# A helical minibinder on the strands of an anti-sigma factor

The binder covered a surface made mostly of β-strands, where hydrophobic side chains lay among arginines and glutamates, with loops around the rim. That surface belonged to an anti-sigma regulatory factor (Ser/Thr protein kinase) from Nocardiopsaceae, and the binder was a helical protein of 84 residues.

Target sequence: MPAAPSPSAFSPVRWEPRIYPGSLDQASRVRTDVRRDLAAFPDSVAADVALAASELFANAVEYTASSGENGEAVRALRLSAPDRLRLEVTDGGFTEARPAIPALTGTDWFTAERHRGLLMVSAIALDWGYFPVYEHPSLNLGLVVWAEFGLDPAQVPSGLDRFIHTR

Starting binder: MDYKNMSKEELLRRFKEILKSMAFDEEEKKEYEEIVKKIEENSEDYEKMLKELRELFEKLINGEISPQQFLVELMVLVYYYFFK

Predicted starting complex, target first:
């Protein structure tokens, strides 16, 4: 049986991950699901995470999947520290594109609208980044793009299970 | 590769490599290492979990599930046995 968490150590909270078809029409569902999963959290935090989730999802659909029309994206959500939520969106792992925040220069401002979502995520998150997942160095299982958000620990709902089912 | 006949040792090695790659930071890496160690030291207690894990790998390799579905089900398996 699991040992009780140490009294002096924080035990992360993990929501059951959600999977979505890799089409942009799913972005509103991604936002709605985050709002549902974080319904007991402060509205401002839930809104920021929901916005970031839809933007990272849209980025995963448009720039990180190169394998074709049947790609999928996975959303994972964690309370990783008493004051920190972490959002992860994982794509199909076959894209050569990397997430980037565009530099806004002269003639490039027109194309910067395509990257506006990542700029927005960087503005509301404490930090963001990415890393690959693999079973073997030659077999990539996906690219995680993540963002972290701060919150007041006093506003975290009490009594959260370590694993929260979202089905 | 035939996951049905793969040794428990080889299965756990593959599992360990995926968990290591999923780890966000050193803290999560240590957490995942403790999970694998617990299974290795108590493998008879985890026979059902190991059977489920083998089935997931088989489905992935046979193309029955996507890599994304595999990752979701792997995460749920780990959460159920170790984080609940």

All structures and changes in binding described here were computed, not measured. Each step made a few edits to the running best, which at first was the starting binder.

## The target's Y134 strand and nearby arginines

Relative to the running best, S21L/E28W/Y79L was predicted to bind far worse. In the binder, S21 on helix 1 had hydrogen-bonded to the backbone of target Y134, E28 on helix 2 had formed a salt bridge with target R86, and Y79 on helix 4 had hydrogen-bonded to target R78. None of the replacements could make those side-chain bonds. The variant could not be placed reliably on the target, so its contacts were unknown.

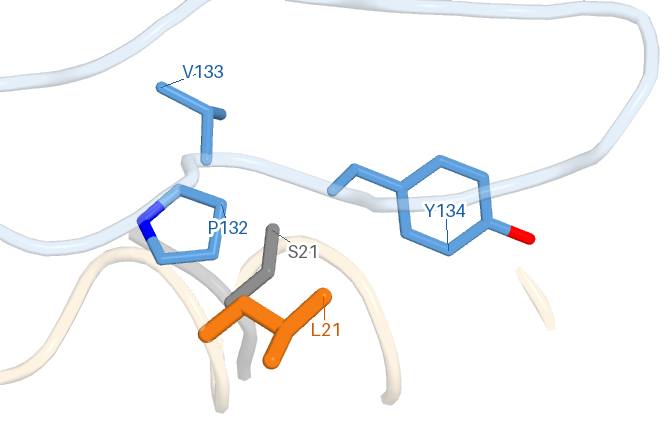
S21L beside target P132, V133 and Y134, with the old side chain gray, the new one orange and the target's residues blue. Only one of the repeated predictions is pictured each time, with dashes for its possible hydrogen bonds; a bond that most other predictions lack is treated as absent in the text.

Had the binder taken on Y3G/I18L/S21Y, the predicted result would have been a large loss of binding. Glycine gave up the hydrogen bond to target E135, and the leucine lay against target Y134 instead of E135 and L141. The new tyrosine also touched target Y134, but without serine's backbone bond, suggesting that bulk was a poor substitute for a small hydrogen-bonding group.

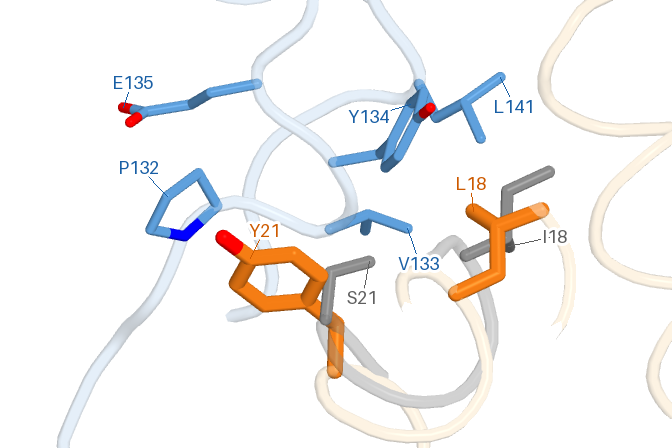
S21Y and I18L with target P132, V133, Y134, E135 and L141.

With Y79R/F83G in place, modelled binding fell sharply. Both aromatic rings on helix 4 had rested against target R14. The arginine kept contact with target F163 but lost the bond to R78, while glycine made no lasting contact. The binder shifted, and its S21 lost its backbone bond. Flat rings probably suited this positive patch better than another positive charge.

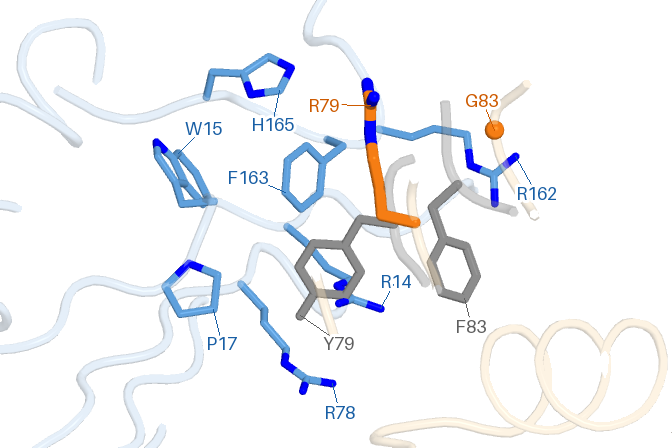
Y79R and F83G near target R14, P17, R78, R162 and F163.

## Helix 4 across the target's strands

Binding was evaluated for P67K/V72F, which helped in the prediction. At the start of helix 4, the lysine kept proline's contact with target L141 and added a salt bridge to target E69. The phenylalanine covered target P17, I19 and V74, as valine had, and also reached R18. A larger ring plausibly filled this hydrophobic patch better, though neither edit was tested alone. Both were carried forward in the new running best.

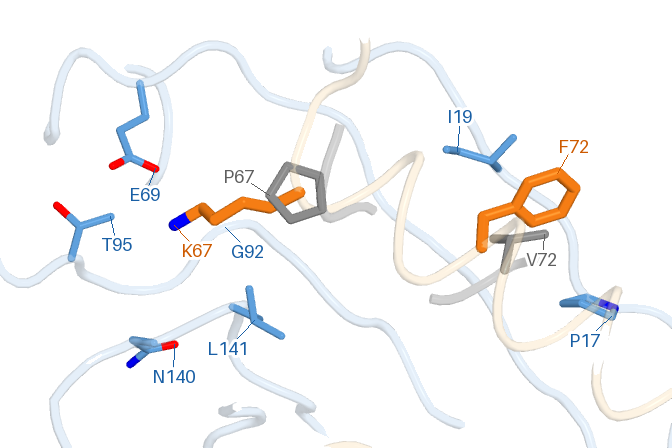
V72F and P67K with target P17, I19, E69 and L141.

The F24H/Q68P/Q69R variant was expected to bind about as tightly as the running best. In the loop after helix 1, histidine retained the contacts with target R86 and W146 but not E148. Proline stayed against target E72, D91 and G92, without glutamine's hydrogen bond to the E72 backbone. The arginine gained a salt bridge to target E72, so small gains and losses may have cancelled.

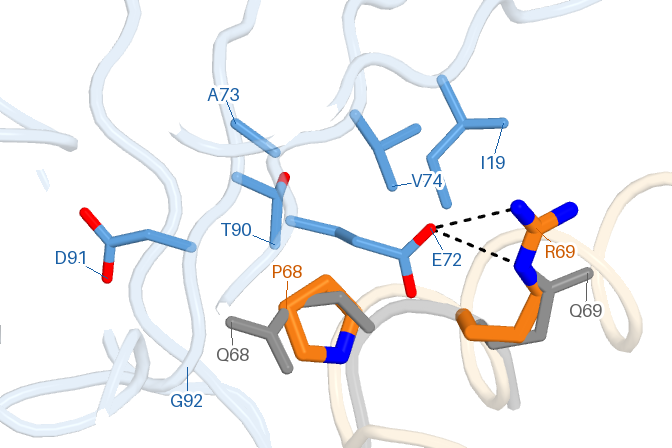
Q68P and Q69R with target I19, E72, D91 and G92.

Compared with the running best, Q68E/L71R/F83L was predicted to bind much more weakly. The glutamate sat close to the like charge of target E72. The arginine brought a charge to the hydrophobic site where leucine had touched target V133 and L141, and lost the L141 contact. Either mismatch could have been costly. The new leucine at 83 met target R162 and F163 rather than R14.

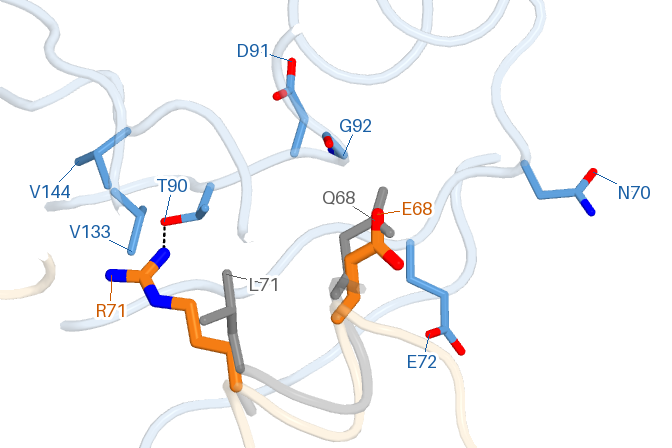
Q68E and L71R with target E72, T90, G92 and V133.

Adopting E28M/F72Y would have meant a loss of binding, according to the prediction. Methionine leaned on target R78 and gave up the salt bridge with R86, although it also removed a negative charge near target E88. Tyrosine touched the same residues as phenylalanine. The missing salt bridge or a hydroxyl on a hydrophobic patch might have explained the loss.

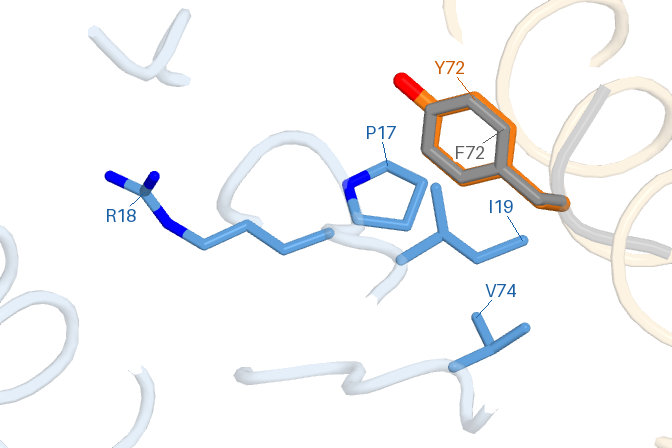
F72Y against target P17, R18, I19 and V74.

## The charged rim of the interface

With F24P/K67S/Q69E, predicted binding fell. Proline touched target R78 and R86 but no longer W146 or E148. Serine exchanged the salt bridge with target E69 for a hydrogen bond to the backbone of target L141. The glutamate left target I19 and sat near target E72, again pairing like charges at that spot.

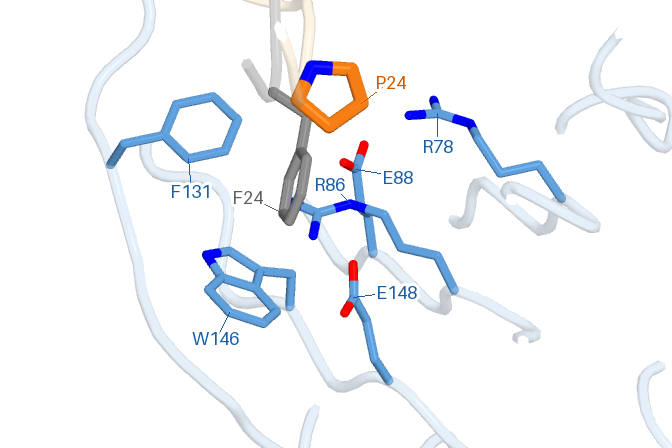
F24P near target R78, R86, W146 and E148.

E31L/K84R was evaluated next, and it hurt computed binding badly. Binder E31, on helix 2, had formed a salt bridge with target R14, which leucine only grazed. The terminal arginine moved from target F163 to H165. Elsewhere, the binder's own R14 lost its salt bridge to target E135, so the damage may have spread beyond the edited sites.

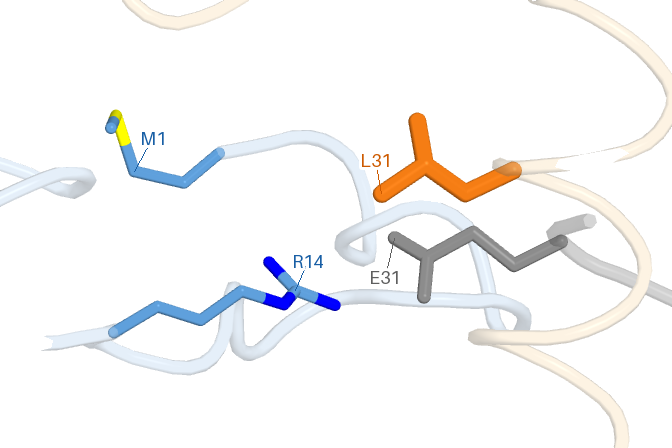
E31L with target M1 and R14.

The S21A/E31Q/Y32R variant was predicted to bind far less tightly than the running best. Alanine lacked the hydroxyl that had bonded to the backbone of target Y134. Glutamine reduced the salt bridge with target R14 to a hydrogen bond, and the arginine on helix 2 put a positive charge beside target R78. Even the two conservative edits thus removed specific polar chemistry, although their separate costs were unknown.

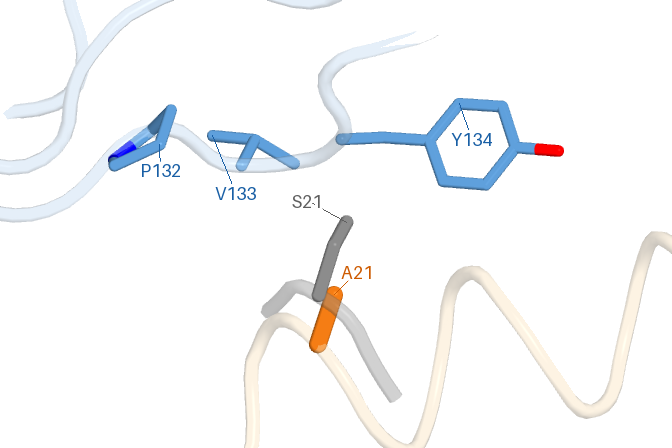
S21A beside target P132, V133 and Y134.

Relative to the running best, R14K/Y79Q/K84I probably bound worse, judging by the prediction. Lysine kept the charge of binder R14, yet failed to hold target E135, perhaps for lack of reach. Glutamine retained only target F163 from tyrosine's contacts, losing R14, P17 and R78. The isoleucine hardly met target F163.

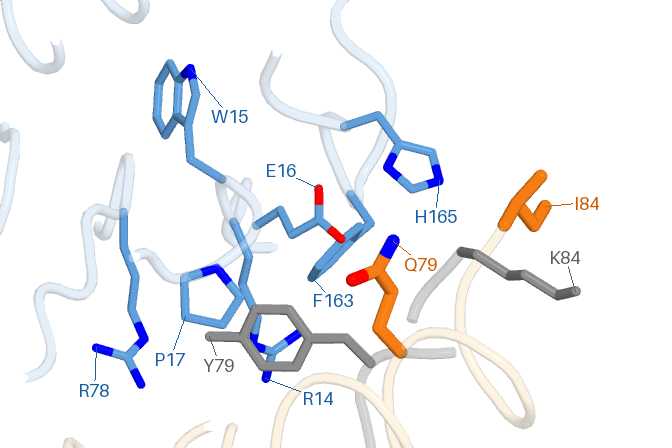
Y79Q and K84I near target R14, P17, R78 and F163.

## Helices 1 and 4 and the core behind them

Had the binder taken on E17F/Q68P/F82E, the predicted result would have been improved binding. On helix 1, glutamate had only brushed target Y134 and E135, whereas phenylalanine lay along Y134, E135, H136 and P137. On helix 4, a phenylalanine with no lasting target contact became a glutamate paired with target R14. Proline again kept the packing at 68 without the hydrogen bond. The new contacts at 17 and 82 were the likelier sources of the gain, though no edit was isolated. All three entered the running best.

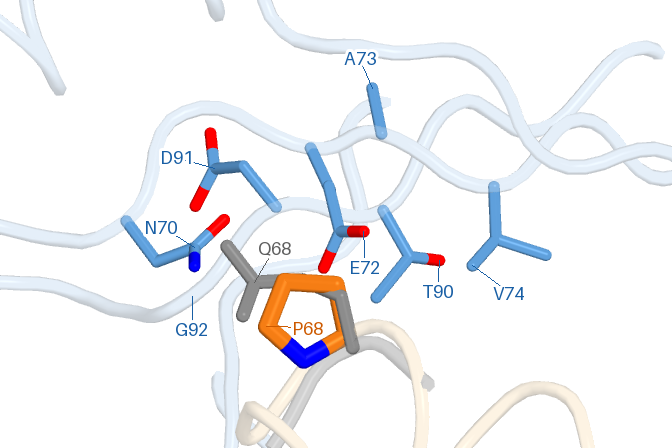
Q68P with target E72, D91 and G92.

With L71I/V76L in place, modelled binding stayed about level. Isoleucine kept target L141 and added T90, while the longer leucine reached target E16 and P17. Binder M75 lost touch with target V74. These hydrophobic swaps rearranged the packing without evident benefit.

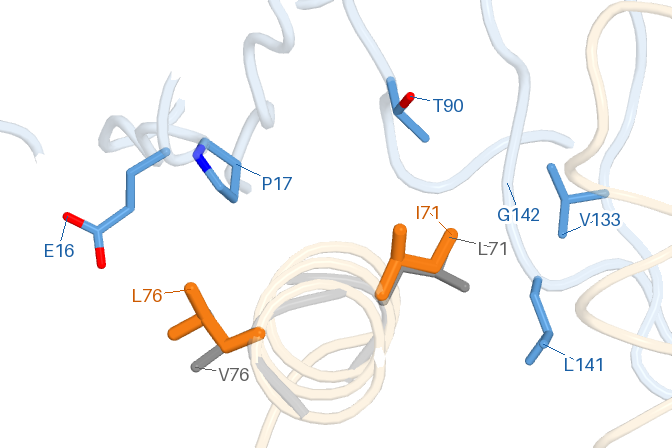
L71I and V76L with target E16, P17, T90 and L141.

Binding was evaluated for I39V/I61A/Q69R, which neither clearly helped nor hurt in the prediction. Binder positions 39 and 61, on helices 2 and 3, made no sustained target contact before or after. The arginine kept target I19 and again paired with target E72, a salt bridge that perhaps gained little because it competed with water.

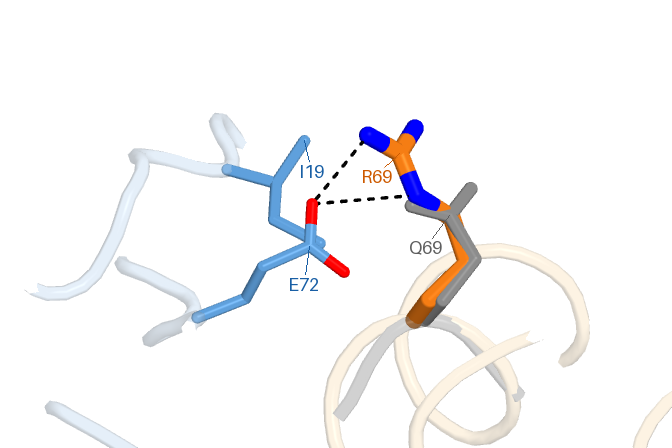
Q69R with target I19 and E72.

## The loop after helix 1 and the start of helix 4

The F24H/L71I variant was expected to bind about as tightly as the running best. Histidine matched phenylalanine's contacts with target R86 and W146, suggesting that either flat ring would serve. Isoleucine again added target T90. New salt bridges joined binder D25 to target R86 and binder E28 to target R14, with no clear return.

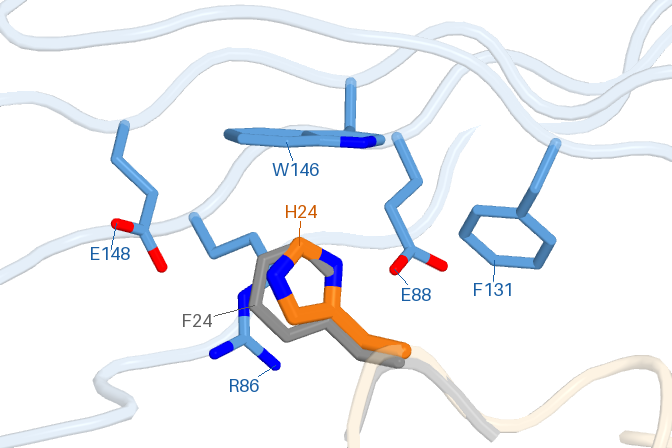
F24H near target R86, F131 and W146.

Against the running best, F24H/Q69R was predicted to bind about the same. The histidine held the same target partners, and the arginine bridged to target E72. Binder L71 regained target V133 while binder K67 lost target G92, apparently an even exchange.

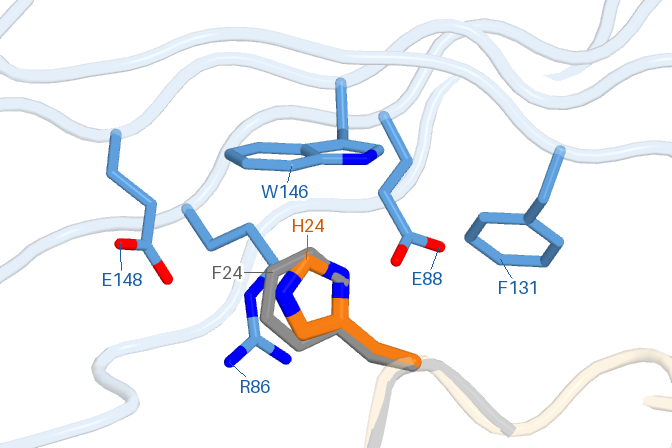
F24H with target R86, E88 and W146.

Adopting F24H/Q69R/L71I would have left predicted binding essentially unchanged. Histidine and arginine behaved as before, and isoleucine touched target T90, V133 and L141. Combining these tolerated edits revealed no hidden gain.

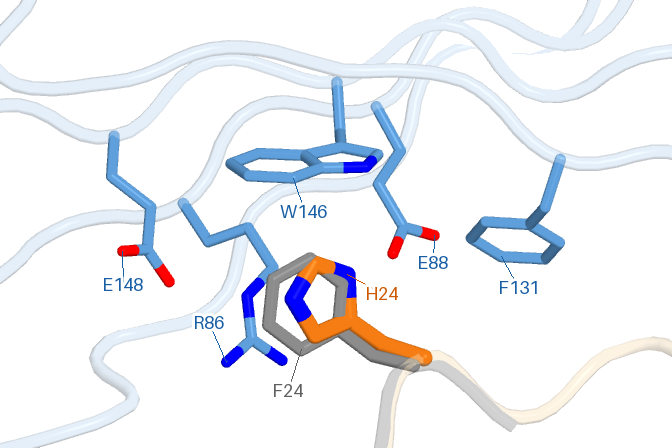
F24H beside target R86, W146 and E148.

With Q69R/L71I, computed binding stayed roughly level. The arginine's salt bridge to target E72 and the isoleucine's wider packing recurred, while binder K67 and M75 lost target G92 and V74, respectively. Comparison with the previous step suggested that the choice of phenylalanine or histidine at binder position 24 mattered little.

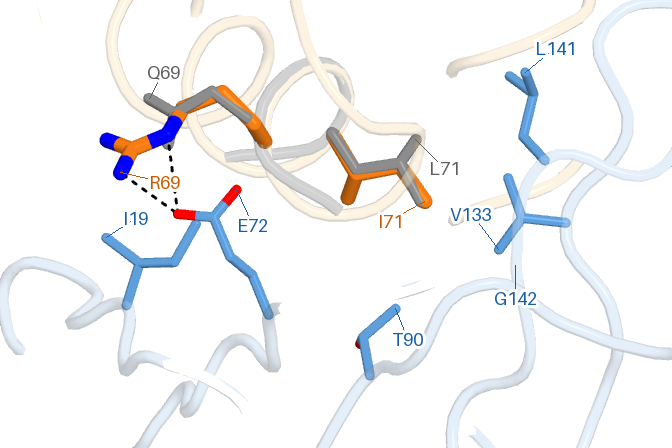
L71I and Q69R with target I19, E72, T90, V133 and L141.

## What this target wants from a binder

The best design overall carried P67K/V72F and E17F/Q68P/F82E. It was predicted to bind better than the starting binder, with a confidently modelled interface.

Final binder: MDYKNMSKEELLRRFKFILKSMAFDEEEKKEYEEIVKKIEENSEDYEKMLKELRELFEKLINGEISKPQFLFELMVLVYYYEFK

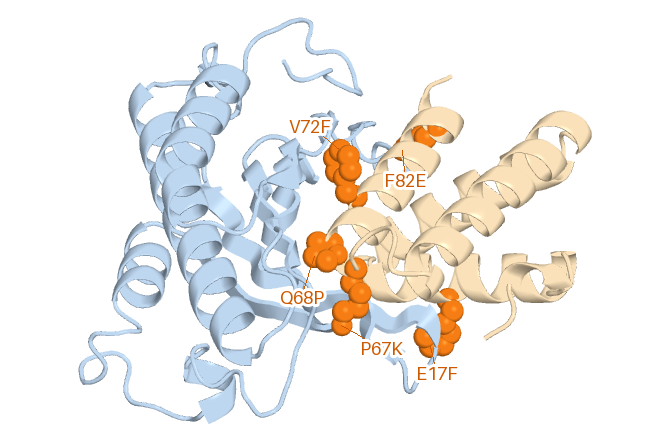
The whole final complex, with the target pale blue, the binder pale orange and the side chains that differ from the start as orange spheres.

Because edits came in groups, the preference at any one position remained an inference. The predictions favored aromatic rings on the binder: F17 along target Y134 to P137, F72 over target P17, I19 and V74, and Y79 between target R14, R78 and F163. They also favored hydrophobic residues at binder positions 18 and 71, against target L141.

Among polar contacts, the predictions favored binder S21 bonded to the target's backbone, binder R14 and Y3 facing target E135, and glutamates at binder positions 28, 31 and 82 facing target R86 and R14. Lysine at 67 and proline at 68 suited the start of helix 4. The binder tolerated histidine at 24, arginine at 69, isoleucine at 71 and leucine at 76, without predicted gain.

The predictions argued against replacing binder S21, E31 or Y79, and against putting a charge at binder position 71. They also disfavored designs that placed glutamate beside target E72 or arginine beside target R78.